The binder covers a largely helical surface of an HPt domain-containing protein from Oceanospirillales, where a hydrophobic patch is bordered by acidic and polar side chains. It is a minibinder of 63 residues that forms two helices. All structures and outcomes here come from computation, not experiment.

Target sequence: MLEEIMEDEFPELIQVYIADSDPRIKALQQALDAKDCTELRHISHSFKGASGNIAALPLADLCFKLEEEARNDSLENITSLISRIDNEYQSVRSILLSLVS

Starting binder: SSEELLREARREAQRIAREAREEYRREGPGSPEARRKYREGLKEAVRVFLEAAQEVREREAQQ

The predicted pose of the binder on its target:
Amino acid sequence: MLEEIMEDEFPELIQVYIADSDPRIKALQQALDAKDCTELRHISHSFKGASGNIAALPLADLCFKLEEEARNDSLENITSLISRIDNEYQSVRSILLSLVS
Amino acid sequence: SSEELLREARREAQRIAREAREEYRREGPGSPEARRKYREGLKEAVRVFLEAAQEVREREAQQ
């Protein structure tokens, strides 16, 4: 079992990205509900980095925009950006799962 | 066709990942440099497939 997992670490890389990113979507909504721009900035920064690492560039760009809005304490656009991030992430997630299934 | 493009991209991504794993095994898993090269190879395999899939979905959305 472990030897098979070691030989096929490619699905594990994808599953780790998803396992890290699923809670980021929930954390973004929770931070918005709390009007916590510091937390929004931290989450969007890490999500941007992780998404850029797998070439999910439209998602990384949305995360960059959210990071900028949160840095400026501009809550007005953040609800829309989080919705767009969620939608784009679900598309990326579906694509990545199709690769390993 | 879109299906053929995705099948080719999947095969290429899997080939890249397999080659990265084989190279990592030959160099020995204790080397920090070998580990870094392995992870970069896996990321490249993901990039190849993700870019192809996003292009296909974009083309289909335009039709």

Each variant is made from the parent sequence, meaning the best design so far, and is compared with it.

## Variant 1

Problem: What follows from combining Q to M at position 14 in helix 1 with F to M at position 49 and E to F at position 51 in helix 2?

Solution: Binding is predicted to be worse, so the parent sequence stays. The variant cannot be placed reliably. Losing the binder's F49 ring against target I95 and L99 may matter, but the replacements cannot be judged separately.

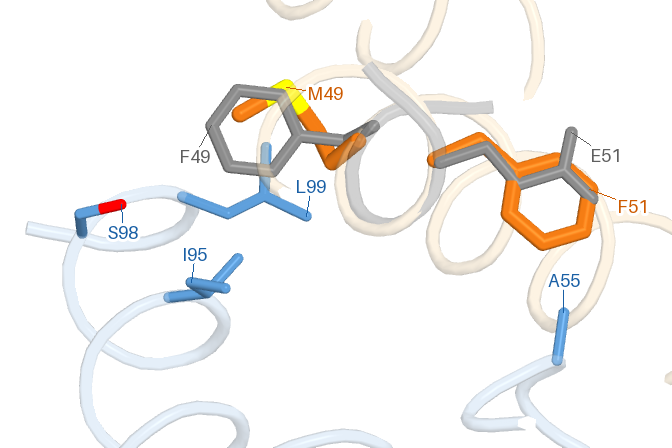
F to M at position 49 and E to F at position 51, overlaid on the parent's pose, with old side chains gray, new ones orange and target A55, I95, S98 and L99 blue. Throughout, dashed lines are the polar contacts of just the one model drawn; only those that persist from model to model count as bonds in the text.

## Variant 2

Problem: How does A to L at position 13, in helix 1, fare?

Solution: It is predicted to impair binding and is dropped. Alanine only grazes target F10 and L99. Leucine may be too bulky here, though its placement is uncertain.

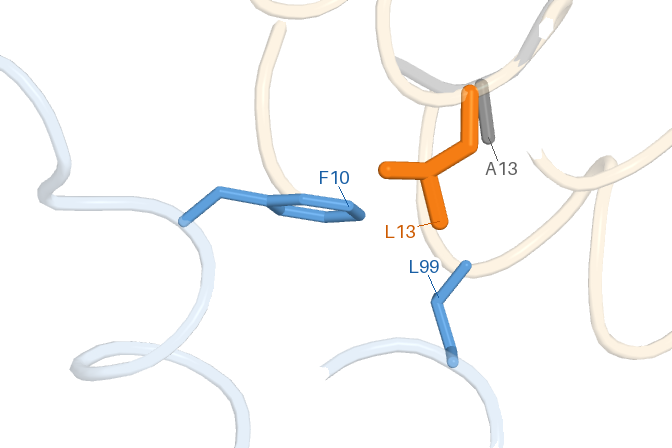
A to L at position 13, overlaid on the parent's pose beside target F10 and L99.

## Variant 3

Problem: What does L to Q at position 42, in helix 2, do?

Solution: The replacement is predicted to be neutral, and leucine stays. Glutamine gives up packing against target F10 and L13 but touches target E9 and hydrogen-bonds to its backbone, which may compensate.

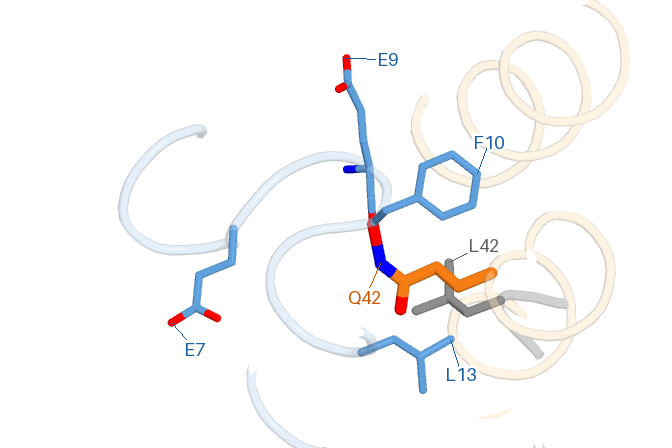
L to Q at position 42, near target E9, F10 and L13.

## Variant 4

Problem: What comes of reversing a helix 1 charge, with R to E at position 21?

Solution: Predicted binding is about the same, so arginine remains. It lies against target E7 and hydrogen-bonds to its backbone. Glutamate has no dependable placement, leaving the result unexplained.

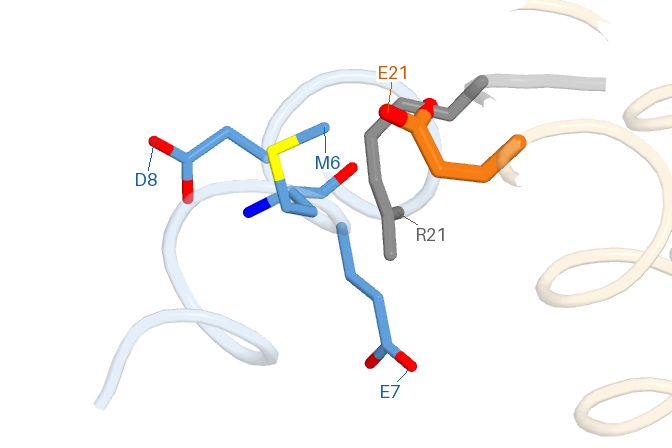
R to E at position 21, near target M6, E7 and D8.

## Variant 5

Problem: What is the effect of K to Y at position 43, in helix 2?

Solution: The modelled interaction gets stronger, and this variant becomes the parent sequence. Lysine only brushes target L13 and N53, whereas tyrosine rests against both and against target I54, probably burying more hydrophobic surface. Binder R47 also gains contact with target I54.

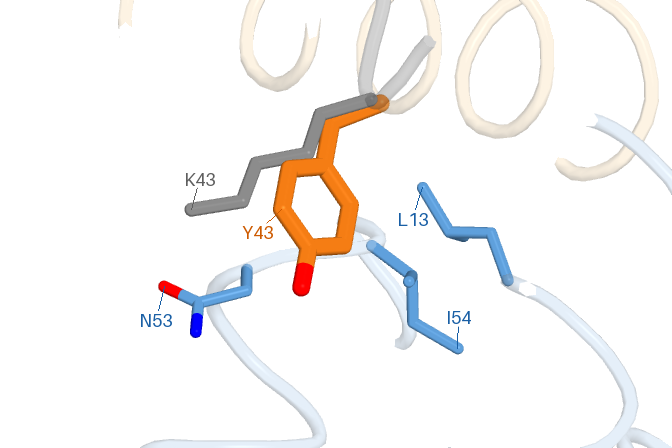
K to Y at position 43, beside target L13, N53 and I54.

## Variant 6

Problem: How does R to Y at position 57, late in helix 2, compare?

Solution: It is predicted to be deleterious, so arginine stays. Arginine forms a salt bridge with target E88 and a hydrogen bond with target S91. Tyrosine's position is unresolved, but losing the charge pair is a plausible cause.

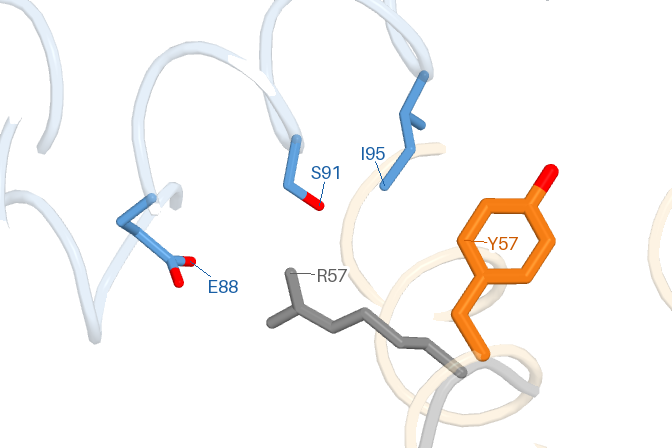
R to Y at position 57, near target E88, S91 and I95.

## Variant 7

Problem: What happens with A to G at position 17 in helix 1, plus Y to P at position 38 and V to I at position 46 in helix 2?

Solution: This variant is predicted to bind worse and is discarded. In the parent, binder A17 and V46 touch target F10, and binder Y38 touches target E9. The new contacts are uncertain. Glycine and proline can destabilize helices, although neither is tested alone.

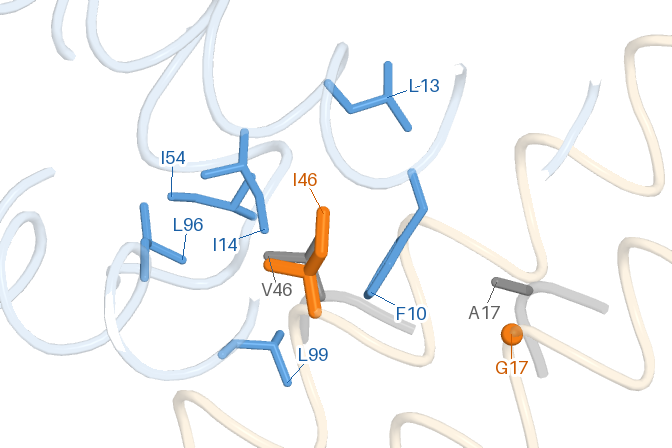
V to I at position 46 and A to G at position 17, near target F10, I14 and I54.

## Variant 8

Problem: Where does A to L at position 45, in helix 2, lead?

Solution: The modelled interaction gets much weaker, and alanine is retained. Its methyl group sits against target F10. No trustworthy pose emerges for leucine, which probably lacks room beside that ring.

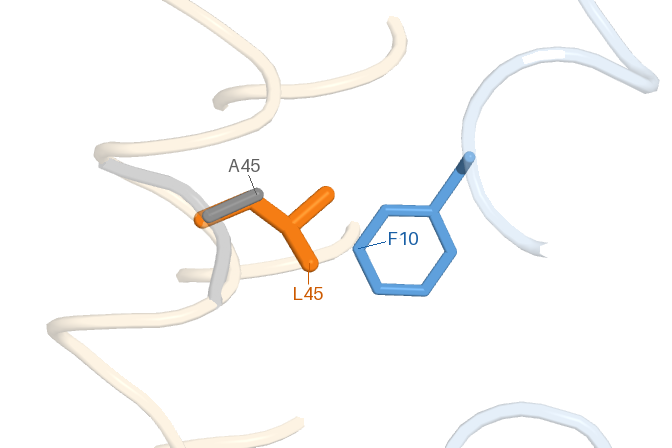
A to L at position 45, beside target F10.

## Variant 9

Problem: What results from Y to V at position 43?

Solution: Valine is predicted to impair binding and is not kept. Tyrosine spans target L13, N53 and I54. Valine cannot be positioned with confidence, but it may be too short to cover them, and it suits helices poorly.

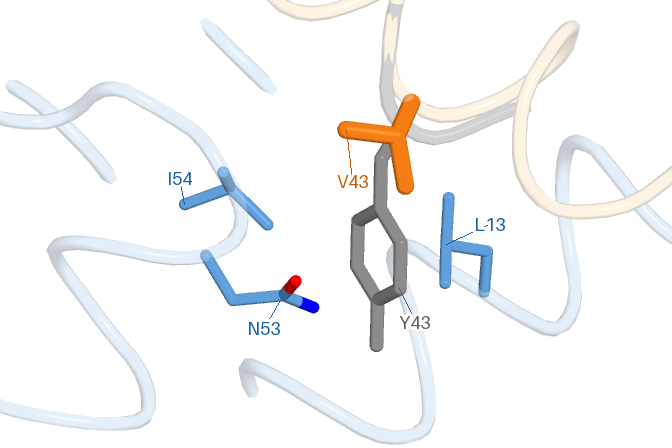
Y to V at position 43, beside target L13, N53 and I54.

## Variant 10

Problem: How does the design respond to Q to W at position 14, in helix 1?

Solution: It is predicted to bind far better, and tryptophan joins the parent sequence. Glutamine scarcely reaches target L99. Tryptophan hydrogen-bonds to that residue's backbone and nestles against target F10, P11 and V100, so its broad ring apparently fills an unused hydrophobic site. Binder R25 also gains contact with target M6.

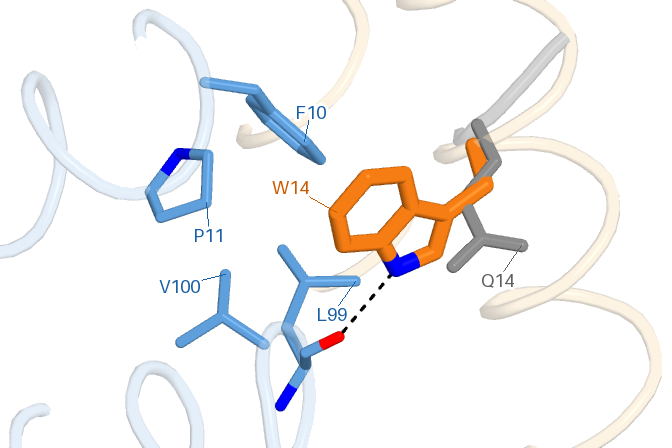
Q to W at position 14, among target F10, P11, L99 and V100.

## Variant 11

Problem: Across both helices, what do R to Y at position 21, R to F at position 35 and Y to A at position 38 do together?

Solution: The set is predicted to be deleterious and is dropped. Binder position 21 shifts from target E7 to M6, which binder R25 stops touching. Position 35 loses its salt bridge to target E9, and position 38 loses both its E9 contact and its hydrogen bond to the M6 backbone. Any of these losses could contribute.

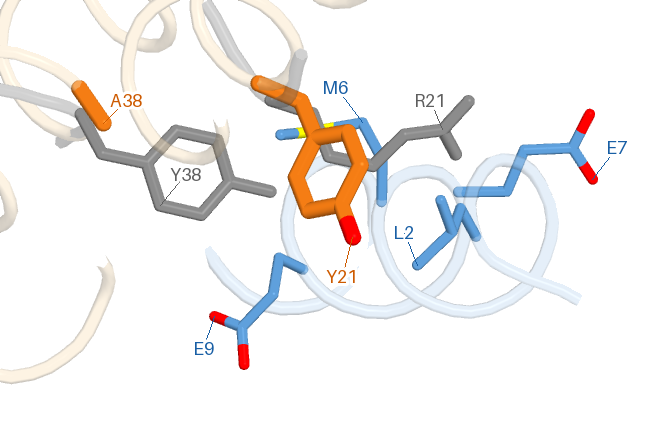
R to Y at position 21 and Y to A at position 38, near target M6, E7 and E9.

## Variant 12

Problem: What does V to I at position 46 do alone?

Solution: It is predicted to be neutral, so valine stays. Both side chains meet target F10, I14 and I54, and isoleucine also reaches target L13 without evident benefit. This points toward the other replacements in variant 7, although the parent differs.

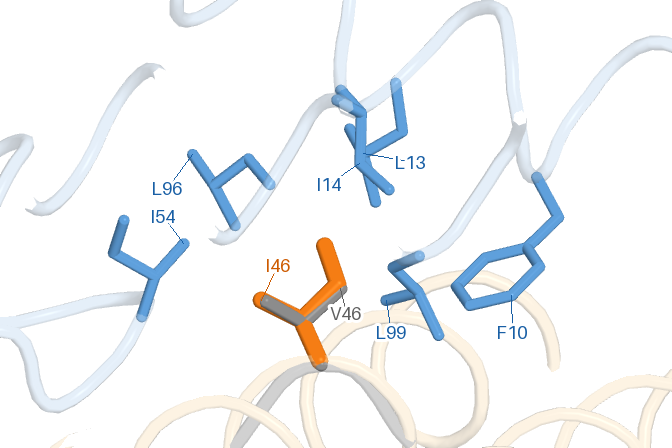
V to I at position 46, among target F10, L13, I14 and I54.

## Variant 13

Problem: What about R to M at position 25, in helix 1?

Solution: The modelled interaction holds steady, and arginine remains. Methionine keeps the contact with target M6 but loses the salt bridge to target E7, suggesting that this bridge adds little.

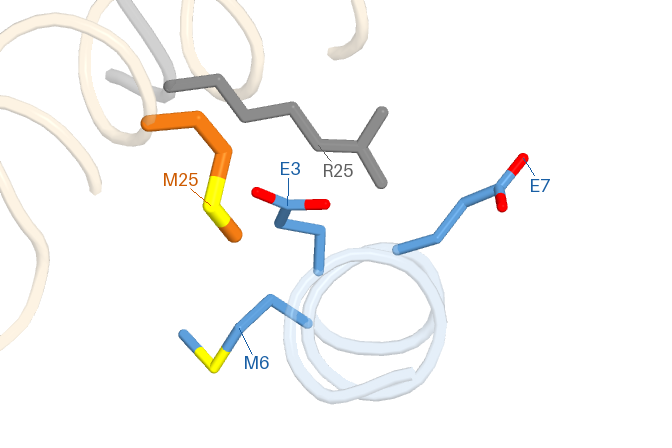
R to M at position 25, near target E3, M6 and E7.

## Variant 14

Problem: What follows from R to K at position 10 in helix 1, with E to R at position 51 and Q to Y at position 54 in helix 2?

Solution: Together they are predicted to improve binding, and all three are carried forward. Where glutamine only skims the surface, tyrosine lies against target A56 and P58 and hydrogen-bonds to target E88. Lysine keeps the backbone hydrogen bonds to target S98 and S101 and still touches target L99, without bonding to it. Position 51 loosens its contact with target A55. Tyrosine's contacts could explain the gain, but no variant isolates them.

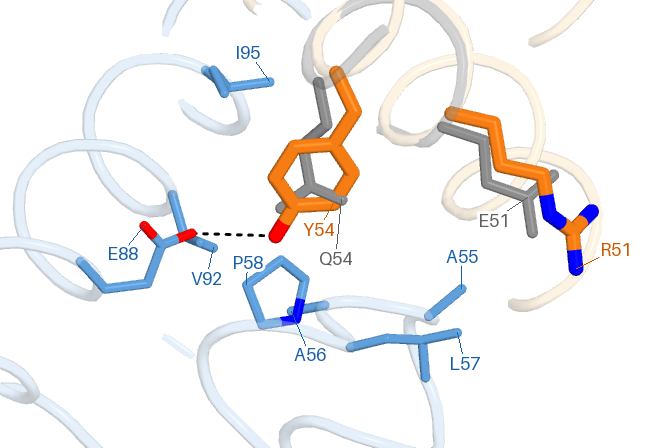
Q to Y at position 54 and E to R at position 51, near target A55, A56, P58 and E88.

## Variant 15

Problem: How does R to H at position 39, in helix 2, turn out?

Solution: Predicted binding is essentially unchanged, so arginine stays. Its salt bridge to target E9 becomes a hydrogen bond, which seems to serve about as well.

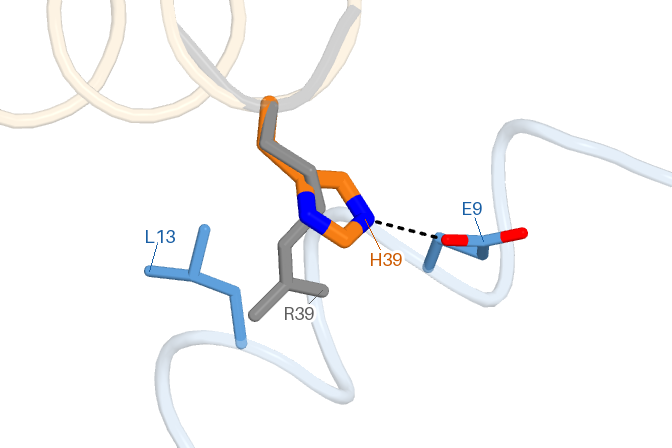
R to H at position 39, near target E9 and L13.

## Variant 16

Problem: What is the effect of Y to H at position 43?

Solution: Histidine is predicted to be neutral, and tyrosine is retained. The smaller ring still touches target L13 and N53, though not I54. Given the lysine and valine results, a flat ring over L13 and N53 may be what counts.

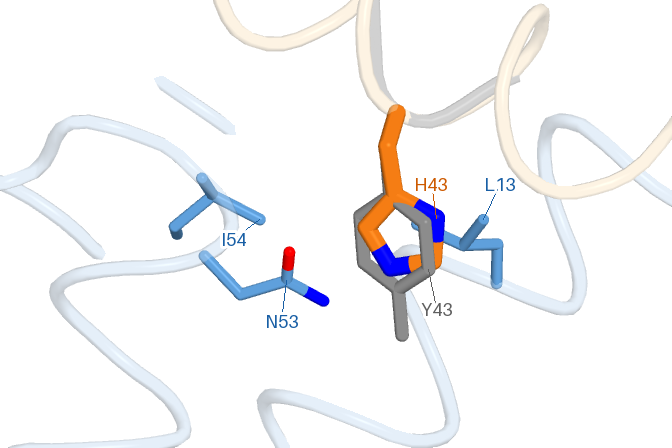
Y to H at position 43, beside target L13, N53 and I54.

## What the target wants

The best design is variant 14, which inherits the replacements from variants 5 and 10 and is predicted to bind far better than the start.

Final binder: SSEELLREAKREAWRIAREAREEYRREGPGSPEARRKYREGLYEAVRVFLRAAYEVREREAQQ

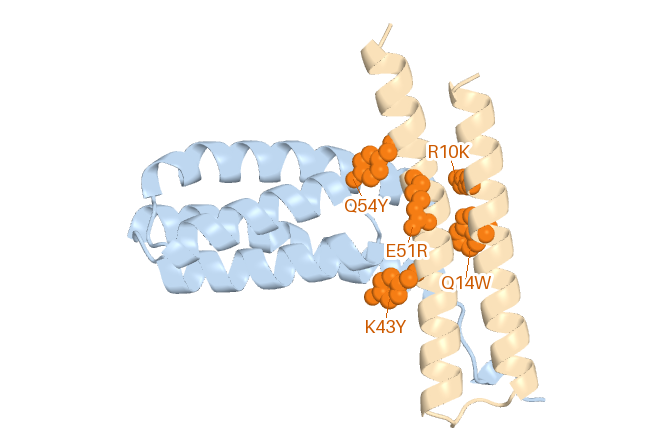
The final complex, with the target pale blue, the binder pale orange and side chains that differ from the start as orange spheres.

The predictions favor rings on the target's hydrophobic patch: above all tryptophan at binder position 14, then tyrosine or histidine at 43. Tyrosine at 54 is supported only alongside lysine at 10 and arginine at 51. Binder A17, A45, V46, F49, L50 and A53 supply the nonpolar center, covering target F10, I54, I95 and L99.

At the rim, the predictions favor keeping binder R57 opposite target E88 and, less certainly, binder R35 and Y38 beside target E9. Binder positions 21, 25, 39 and 42 each tolerate the single replacement tried. The predictions argue against enlarging the alanines at 13 and especially 45, against valine at 43, and tentatively against glycine or proline within the helices.